# Design review: an 80-residue minibinder against a DUF7716 domain

## The target and its site

The target is a DUF7716 domain-containing protein from Bacillaceae. The sequence used may be only one domain of it.

Target sequence: MDSFTELKNILINAKELPWNEYLFLPIDKNWSLDSVCSVINWDQLDENELEDDGDTPKIAKENKLIYALDIATIQEIVDNAQQQRPQCWESDLFEAFLYYYYNDAFITFK

Starting binder: MSKRSRSERMAILRRLHKLLQENEPLRQEFFRFKQQNPRTGEEGDLELLEALASAAEEQGDREAYEKVLELYLELRAERQ

A model of the two together, with the target as the first chain:
């Protein structure tokens, strides 16, 4: 899929996204809920859709995006956050996402 | 021995994802495992692969069992 959206939409709709696709976010890592991102069907890209390394999606490089997390993991993060706070705000989901990305662990809310 | 980054482990897990796309019983076990808030990191990925191998064996799916076991051994091998 080569459409772009904002990170908040990914987090809020995580359970409806294809589990076997991958989230790409801006390479500068200055991420926010409004960050422009893409969910890419990475494993189904043809060789002409990949850079010469055979792995990097051309659309990601052209748009200065890097791989962040797979959708299955994002679904897990959201599910974990909602188990702790059944009515998670967008900011709670973002905090949980960033915590997982940098700490390789689920956040524990107070 | 150096710890793999999450991106490096994902290369192995992408191969798992491809296998799961074609194997609904194991895919359902994958979702069940992930919803139980498993350990994260390399240890969690190894536990996932162990659970899926066990599930494939219980399901009598020898081909899936062998494929999952191969991924487990690759991840466990520490890239060496």
């Amino acid at each position: 899929m080569d459409s772009f959206t904002e990170l908040k939409n990914i987090l809020i709709n995580a359970k409806e996204l294809p589990w076997n696709e991958y989230l790409f976010l801006p390479i500068d890592k200055n991420w926010s809920l409004d960050s422009v991102c893409s969910v890419i069907n990475w494993d189904q890209l043809d060789e002409n859709e990949l850079e010469d390394d055979g792995d990097t999606p051309k659309i990601a490089k052209e748009n200065k995006l890097i791989y962040a997390l797979d959708i299955a993991t994002i679904q897990e993060i959201v599910d974990n956050a909602q188990q702790q706070r059944p009515q998670c705000w967008e900011s709670d989901l973002f905090e949980a996402f960033l915590y997982y990305y940098y700490n390789d662990a689920f956040i524990t809310f107070k | 021995m150096s710890k793999r980054s999450r991106s490096e482990r994902m290369a192995i897990l992408r191969r798992l994802h491809k296998l799961l796309q074609e194997n609904e019983p194991l895919r359902q076990e994958f979702f069940r495992f992930k919803q139980q808030n498993p350990r994260t990191g390399e240890e969690g990925d190894l536990e996932l692969l162990e659970a899926l191998a066990s599930a494939a064996e219980e399901q009598g799916d020898r081909e899936a069992y062998e494929k999952v076991l191969e991924l487990y051994l690759e991840l466990r091998a520490e890239r060496q």

The target's site mixes aromatic and acidic residues. Trp19, Tyr22, Trp42, Tyr67, Tyr100 to Tyr102 and Phe106 offer broad ring surfaces, while Asp43, Asp55, Asp70, Glu76 and Asp104 carry negative charge. Lys29 is a positive exception.

The starting binder met this surface mainly with helix 1, where Arg6, Arg9, Met10, Arg14 and His17 faced the target. Phe30, Phe31 and Lys34 on helix 2 covered target Trp19 and Glu76, and a loop around Thr40 reached target Tyr100 and Phe106.

Structures and binding changes alike were computed; no measurement has confirmed them.

## Helix 1 beside Tyr67

The first variant carried Ser7Asn on helix 1, and the model called it an improved binder, so it became the working design. Ser7 had made only slight contact with target Tyr67; Asn7 lay firmly against it. The larger polar side chain probably covered more of the ring. Binder Arg14 lost its contact with target Asp43, though its salt bridges there and to Asp55 remained.

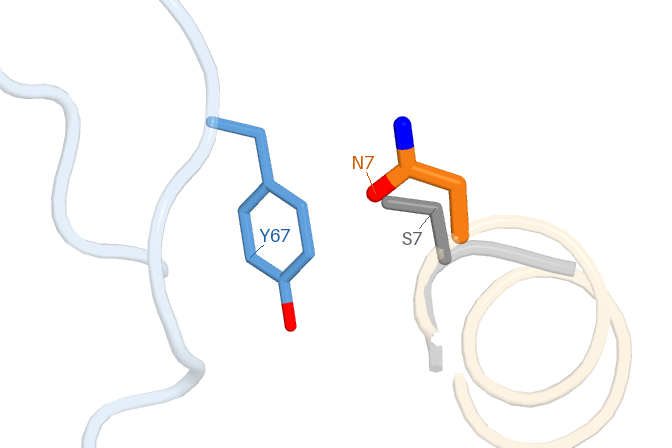
Ser7Asn on the binder, old side chain gray and new one orange, beside target Tyr67 in blue. These views use one predicted model apiece and draw its polar contacts as dashes; only those that persist from model to model count as bonds in the text.

## Helix 2 at Trp19 and Glu76

Lys34Gln, on helix 2, was predicted to impair binding severely when introduced into the working design, and it was not kept. Lys34 had rested on target Glu76 and formed a salt bridge with it. Gln34 kept the contact but, being uncharged, not the salt bridge. That loss may have contributed, but it seems small beside so large a predicted drop.

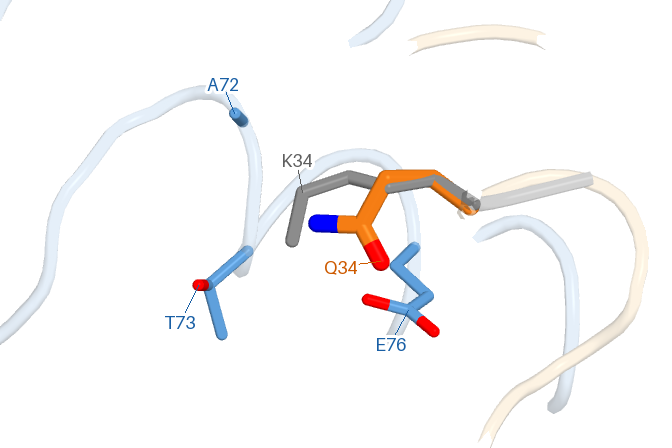
Lys34Gln on the binder, with target Ala72, Thr73 and Glu76.

The next variant paired Phe30Trp with Lys34Asn, both on helix 2. As a result, affinity toward the target was predicted to be lost by a wide margin, and the working design stood. Phe30 had covered target Trp19 and Ala72, and Lys34 had paired with target Glu76. The model could not place the variant reliably, so its new contacts cannot be read. Tryptophan's extra bulk and the missing lysine charge are both possible causes, and this pair cannot separate them.

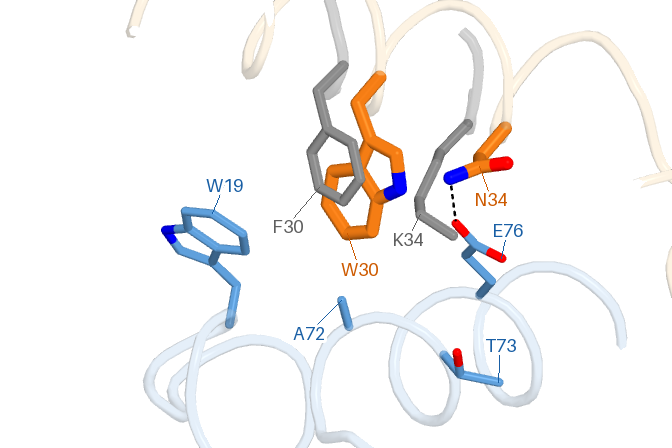
Phe30Trp and Lys34Asn on the binder, with target Trp19, Ala72, Thr73 and Glu76.

## The loop, helix 3 and the start of helix 1

With Glu42Gln, at the start of helix 3, binding to the target was predicted to rise, and the mutation was carried forward. Neither side chain held a steady contact with the target, so the contacts do not explain the gain. Removing a negative charge near an acidic surface is a plausible, unproven reason.

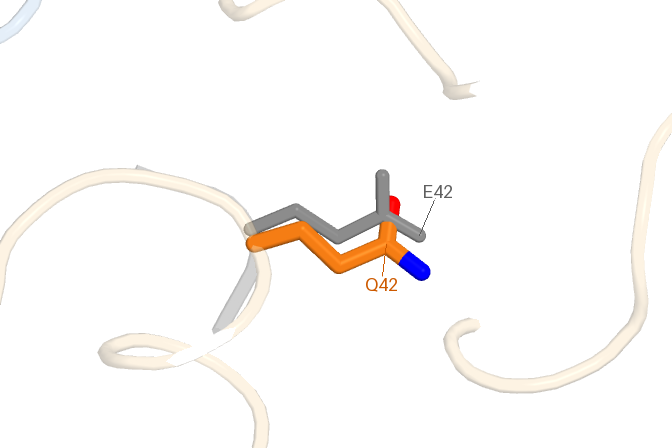
Glu42Gln on the binder, where no target residue is close enough to be drawn.

Three mutations came next: Lys3Asp on helix 1, Thr40Gly in the loop and Leu69Arg on helix 4. In this variant the interaction with the target was predicted to be strengthened, and all three joined the working design. Asp3 gained a salt bridge with target Lys29, a sensible match of charges. Thr40 had lain against target Tyr100, Ala105 and Phe106 and hydrogen-bonded to the backbone of Asp104; Gly40 kept only light contact. Position 69 touched nothing before or after.

Elsewhere, binder Arg6 lost its salt bridge with target Asp104 and sat near the like-charged Lys29, while Asn7 lost its hold on Tyr67. Binder Gln21 now met target Trp19, and Asn37 hydrogen-bonded to Glu76. The gain belongs to the set; no single mutation can claim it.

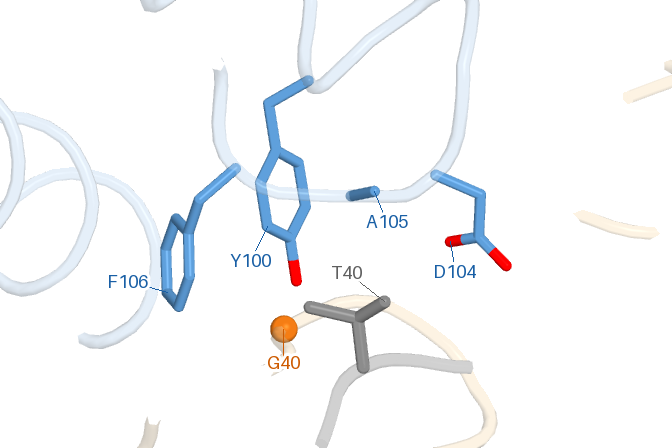
Thr40Gly on the binder, with target Tyr100, Asp104, Ala105 and Phe106.

## Asp43, Trp19 and the loop's edge

The Lys18Arg variant, changed on helix 1, was predicted to be an equivalent binder, so the working design stayed as it was. Lys18 had rested against target Asp43, and Arg18 added a salt bridge to it. Binder Arg14 already paired with that aspartate, which may have left little for a second positive charge to add.

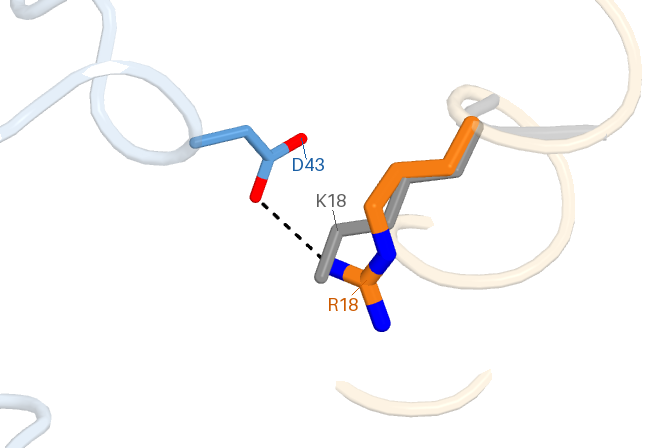
Lys18Arg on the binder, beside target Asp43.

Arg14Glu on helix 1, Phe31His on helix 2 and Pro38Leu in the loop were then introduced together, and the model predicted badly impaired binding. None was kept. Arg14 had bridged target Asp43 and Asp55 and lain against Tyr22 and Trp42; Phe31 had covered Trp19; Pro38 had only grazed Phe106. The variant's pose was too uncertain to interpret. Glutamate facing two aspartates would be expected to repel them, and histidine is more polar than phenylalanine, but the shares of blame are unknown.

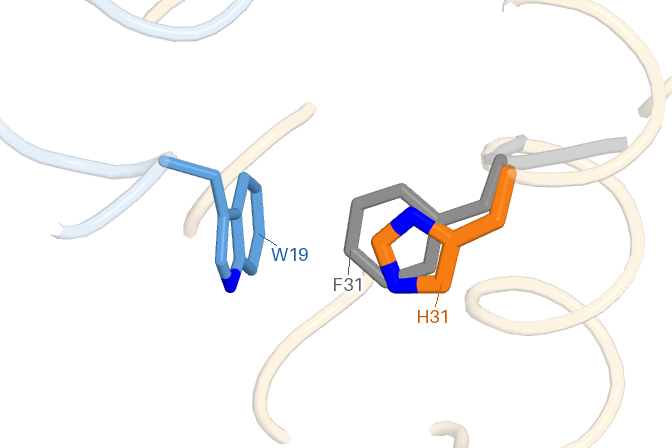
Phe31His on the binder, the variant laid onto the earlier design's pose, with target Trp19.

As a result of Pro38Phe in the loop, affinity toward the target was predicted to be neither gained nor lost, and proline stayed. Phe38 reached target Glu76 and Phe106, far more contact than Pro38 had made. Meanwhile binder Lys34 lost its salt bridge with Glu76, and Asn37 its hydrogen bond there. The new aromatic contact may simply have offset those losses.

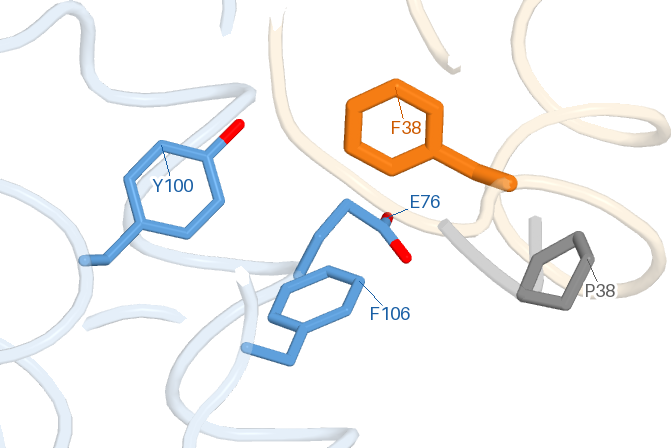
Pro38Phe on the binder, the old binder laid onto the new pose, with target Glu76, Tyr100 and Phe106.

With Gln21Glu on helix 1, predicted binding held steady, and the mutation was not adopted. Glu21 stayed against target Trp19, as Gln21 had, and added a hydrogen bond to Asn20. One extra polar contact apparently counted for little here.

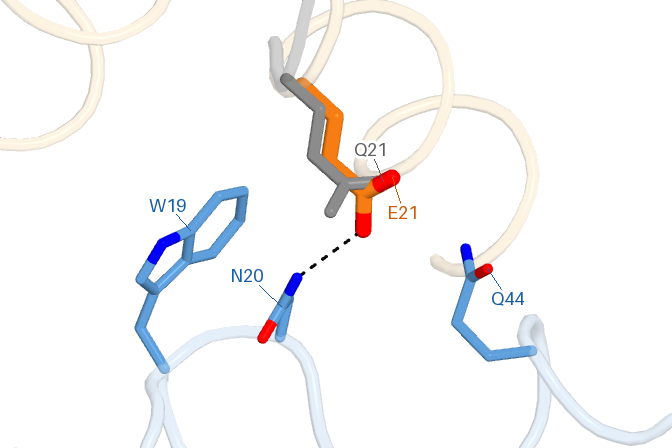
Gln21Glu on the binder, with target Trp19, Asn20 and Gln44.

## Arg14, Lys34 and position 40

In the Arg14Gln variant, the interaction with the target was predicted to be weakened, and arginine was retained. Gln14 still touched target Tyr22 and hydrogen-bonded to Asp43, but it lost the contact with Trp42 and the salt bridges to Asp43 and Asp55. Here the mutation stood alone, and the missing positive charge is the likeliest reason. A new contact between binder Met1 and target Asp104 did not make up for it.

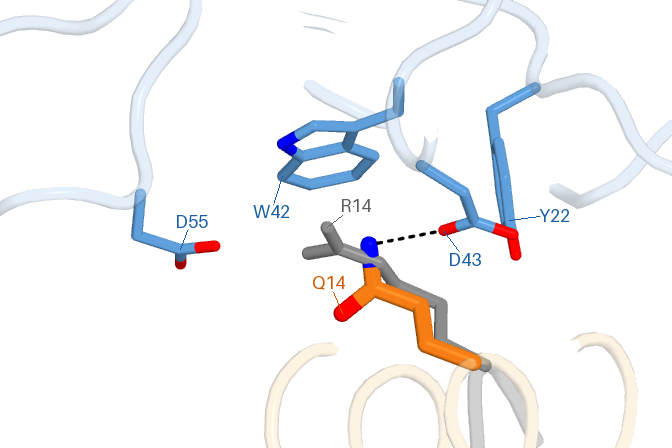
Arg14Gln on the binder, with target Tyr22, Trp42, Asp43 and Asp55.

Lys34Asn, now tested by itself on helix 2, gave a predicted equivalent binder, and the working design did not change. Asn34 kept its contact with target Glu76 but lost the salt bridge and the contact with Ala72. Binder Met1 gained contacts with target Tyr102 and Asp104, which may have compensated. Lys34Gln had looked far more harmful in an earlier working design, so the value of this lysine seems to depend on its surroundings.

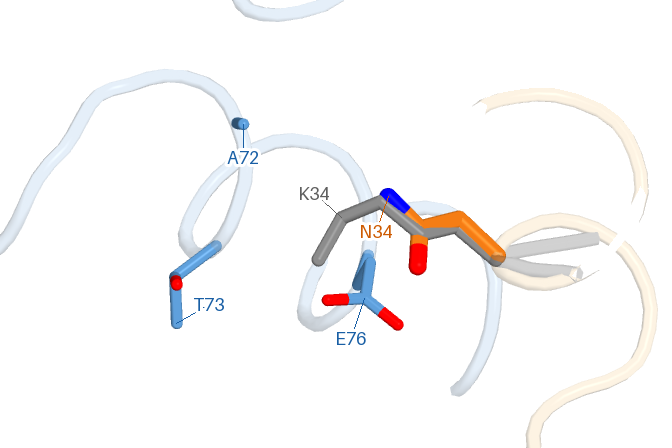
Lys34Asn on the binder, with target Ala72, Thr73 and Glu76.

When Gln21Ala was introduced on helix 1, the model predicted no effect on binding, and glutamine stayed. The small Ala21 only brushed target Trp19, where Gln21 had made fuller contact. Other binder residues also cover that ring, which may be why the loss mattered little.

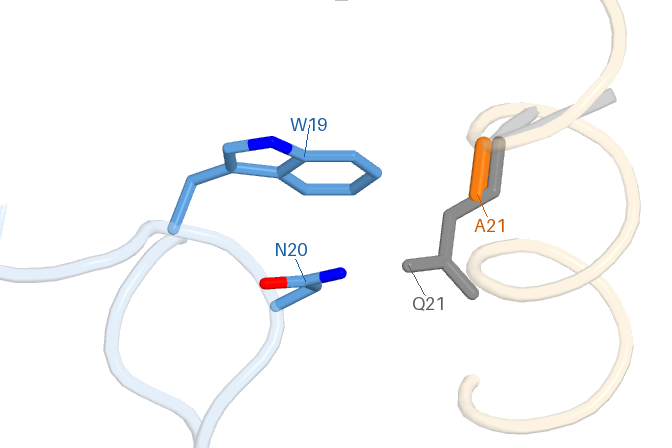
Gln21Ala on the binder, with target Trp19 and Asn20.

As a result of Gly40Asp in the loop, affinity toward the target was predicted to be lost, and glycine remained. Asp40 made more contact than Gly40, resting on target Ala105 and Phe106 and hydrogen-bonding to the backbone of Phe106. Its negative charge near target Asp104 may have outweighed this. Contacts from binder Gln21, Phe30 and Asn37 also disappeared.

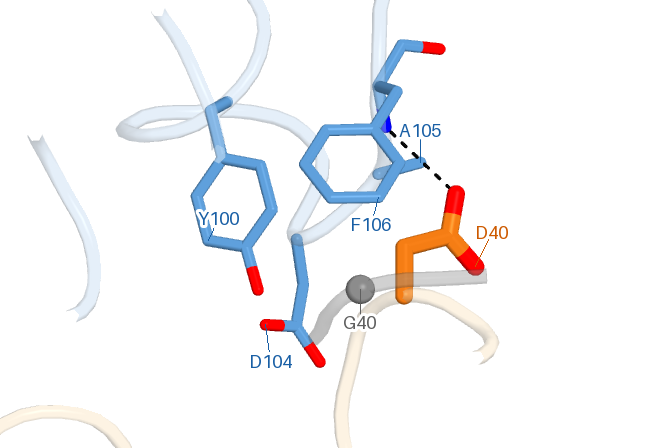
Gly40Asp on the binder, with target Tyr100, Asp104, Ala105 and Phe106.

## The chain start and the middle of helix 1

With Met1Leu at the chain start and Arg39Met in the loop, predicted binding to the target held steady, and neither was kept. Leu1, like Met1, made only light contact around target Tyr102 and Asp104. Position 39 lost a backbone-to-backbone hydrogen bond with target Phe106, with no visible cost to the pair overall.

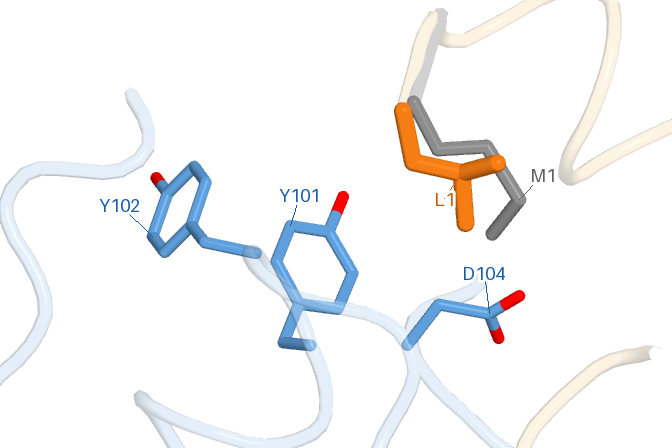
Met1Leu on the binder, with target Tyr101, Tyr102 and Asp104.

In the variant joining Met10Val on helix 1 with Asp45Gln on helix 3, the interaction with the target was predicted to be strengthened, and both entered the working design. Val10 kept Met10's contacts with target Trp42 and Tyr67 and added Tyr22. Gln45 lightly touched Thr73 and Tyr100, where Asp45 had made no steady contact. A nonpolar fit at position 10 and one less negative charge at 45 could each have helped; the pair does not say which did.

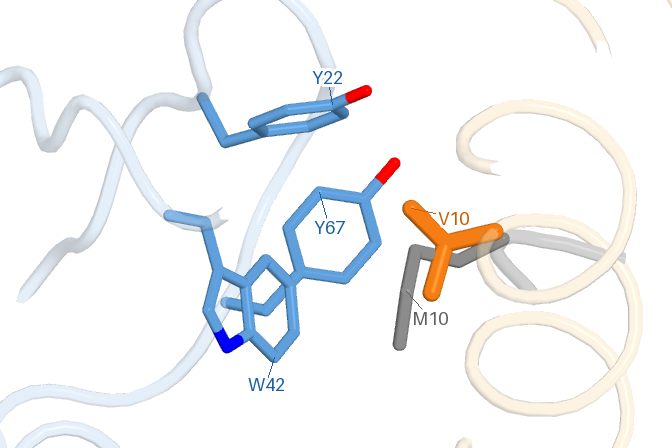
Met10Val on the binder, with target Tyr22, Trp42 and Tyr67.

Gln21Leu, on helix 1, was predicted to yield an equivalent binder, and it was not adopted. Leu21 rested on target Trp19 but gave up Gln21's hydrogen bond to Asn20. A nonpolar contact seems to have replaced a polar one at no net gain.

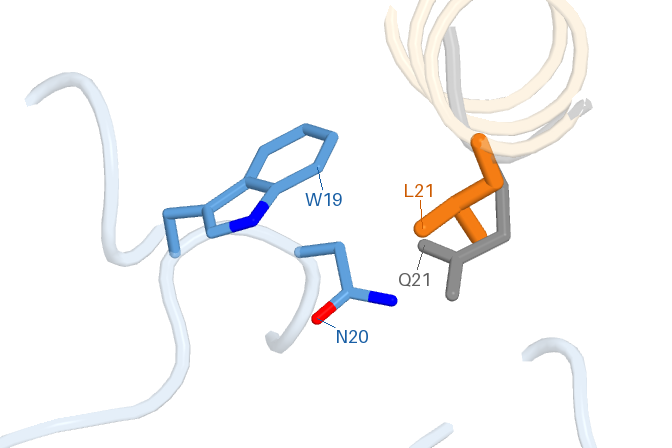
Gln21Leu on the binder, with target Trp19 and Asn20.

When Glu22Lys was introduced on helix 1, it had no predicted effect on binding, and glutamate stayed. Neither side chain held a steady contact with the target. Binder Lys18 gained a salt bridge with target Asp43, again without a predicted benefit.

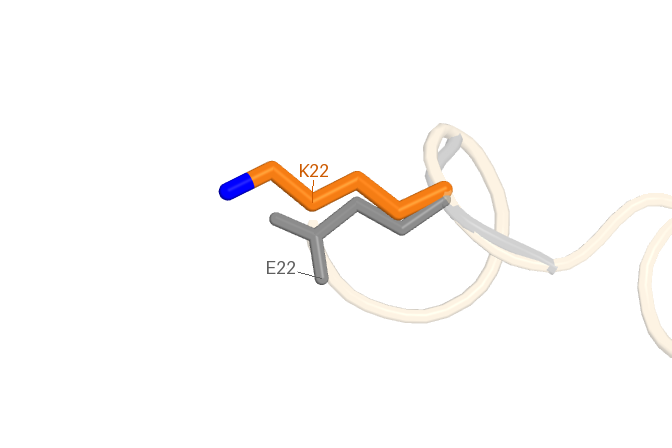
Glu22Lys on the binder, where no target residue is close enough to be drawn.

## What this target wants from a binder

The best design overall was the one carrying Met10Val and Asp45Gln on top of the earlier accepted mutations. It was predicted to bind far better than the starting binder.

Final binder: MSDRSRNERVAILRRLHKLLQENEPLRQEFFRFKQQNPRGGQEGQLELLEALASAAEEQGDREAYEKVRELYLELRAERQ

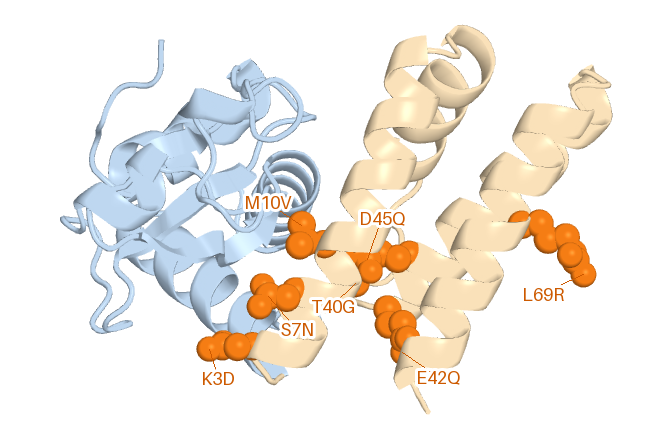
The whole final complex, target pale blue and binder pale orange, with the side chains that differ from the start shown as orange spheres.

The predictions favor a positively charged helix 1 against the target's acidic patch. Arg14 has the clearest support: glutamine there weakened predicted binding, and glutamate appeared in a variant that fared much worse. Arg9, paired with target Asp104, fits the same pattern but was never varied. Near target Lys29 the preference may reverse, since Asp3 pairs with it, though that mutation arrived with two others.

Target Trp19 calls for nonpolar and aromatic cover, supplied mainly by Leu20, Phe30 and Phe31. Changes to either phenylalanine appeared only in failing combinations, so keeping both is cautious advice. Position 10 suits a compact nonpolar side chain, and position 7 favored asparagine over serine.

Position 21 tolerated glutamate, alanine and leucine, so it offers freedom but little predicted gain. Lys34 is unsettled: its loss looked costly in one setting and harmless in another.

Around the loop and helix 3, the predictions advise against added negative charge. Aspartate at 40 hurt, and replacing Glu42 helped. More contact alone was a poor guide, as Gly40Asp and Pro38Phe both showed.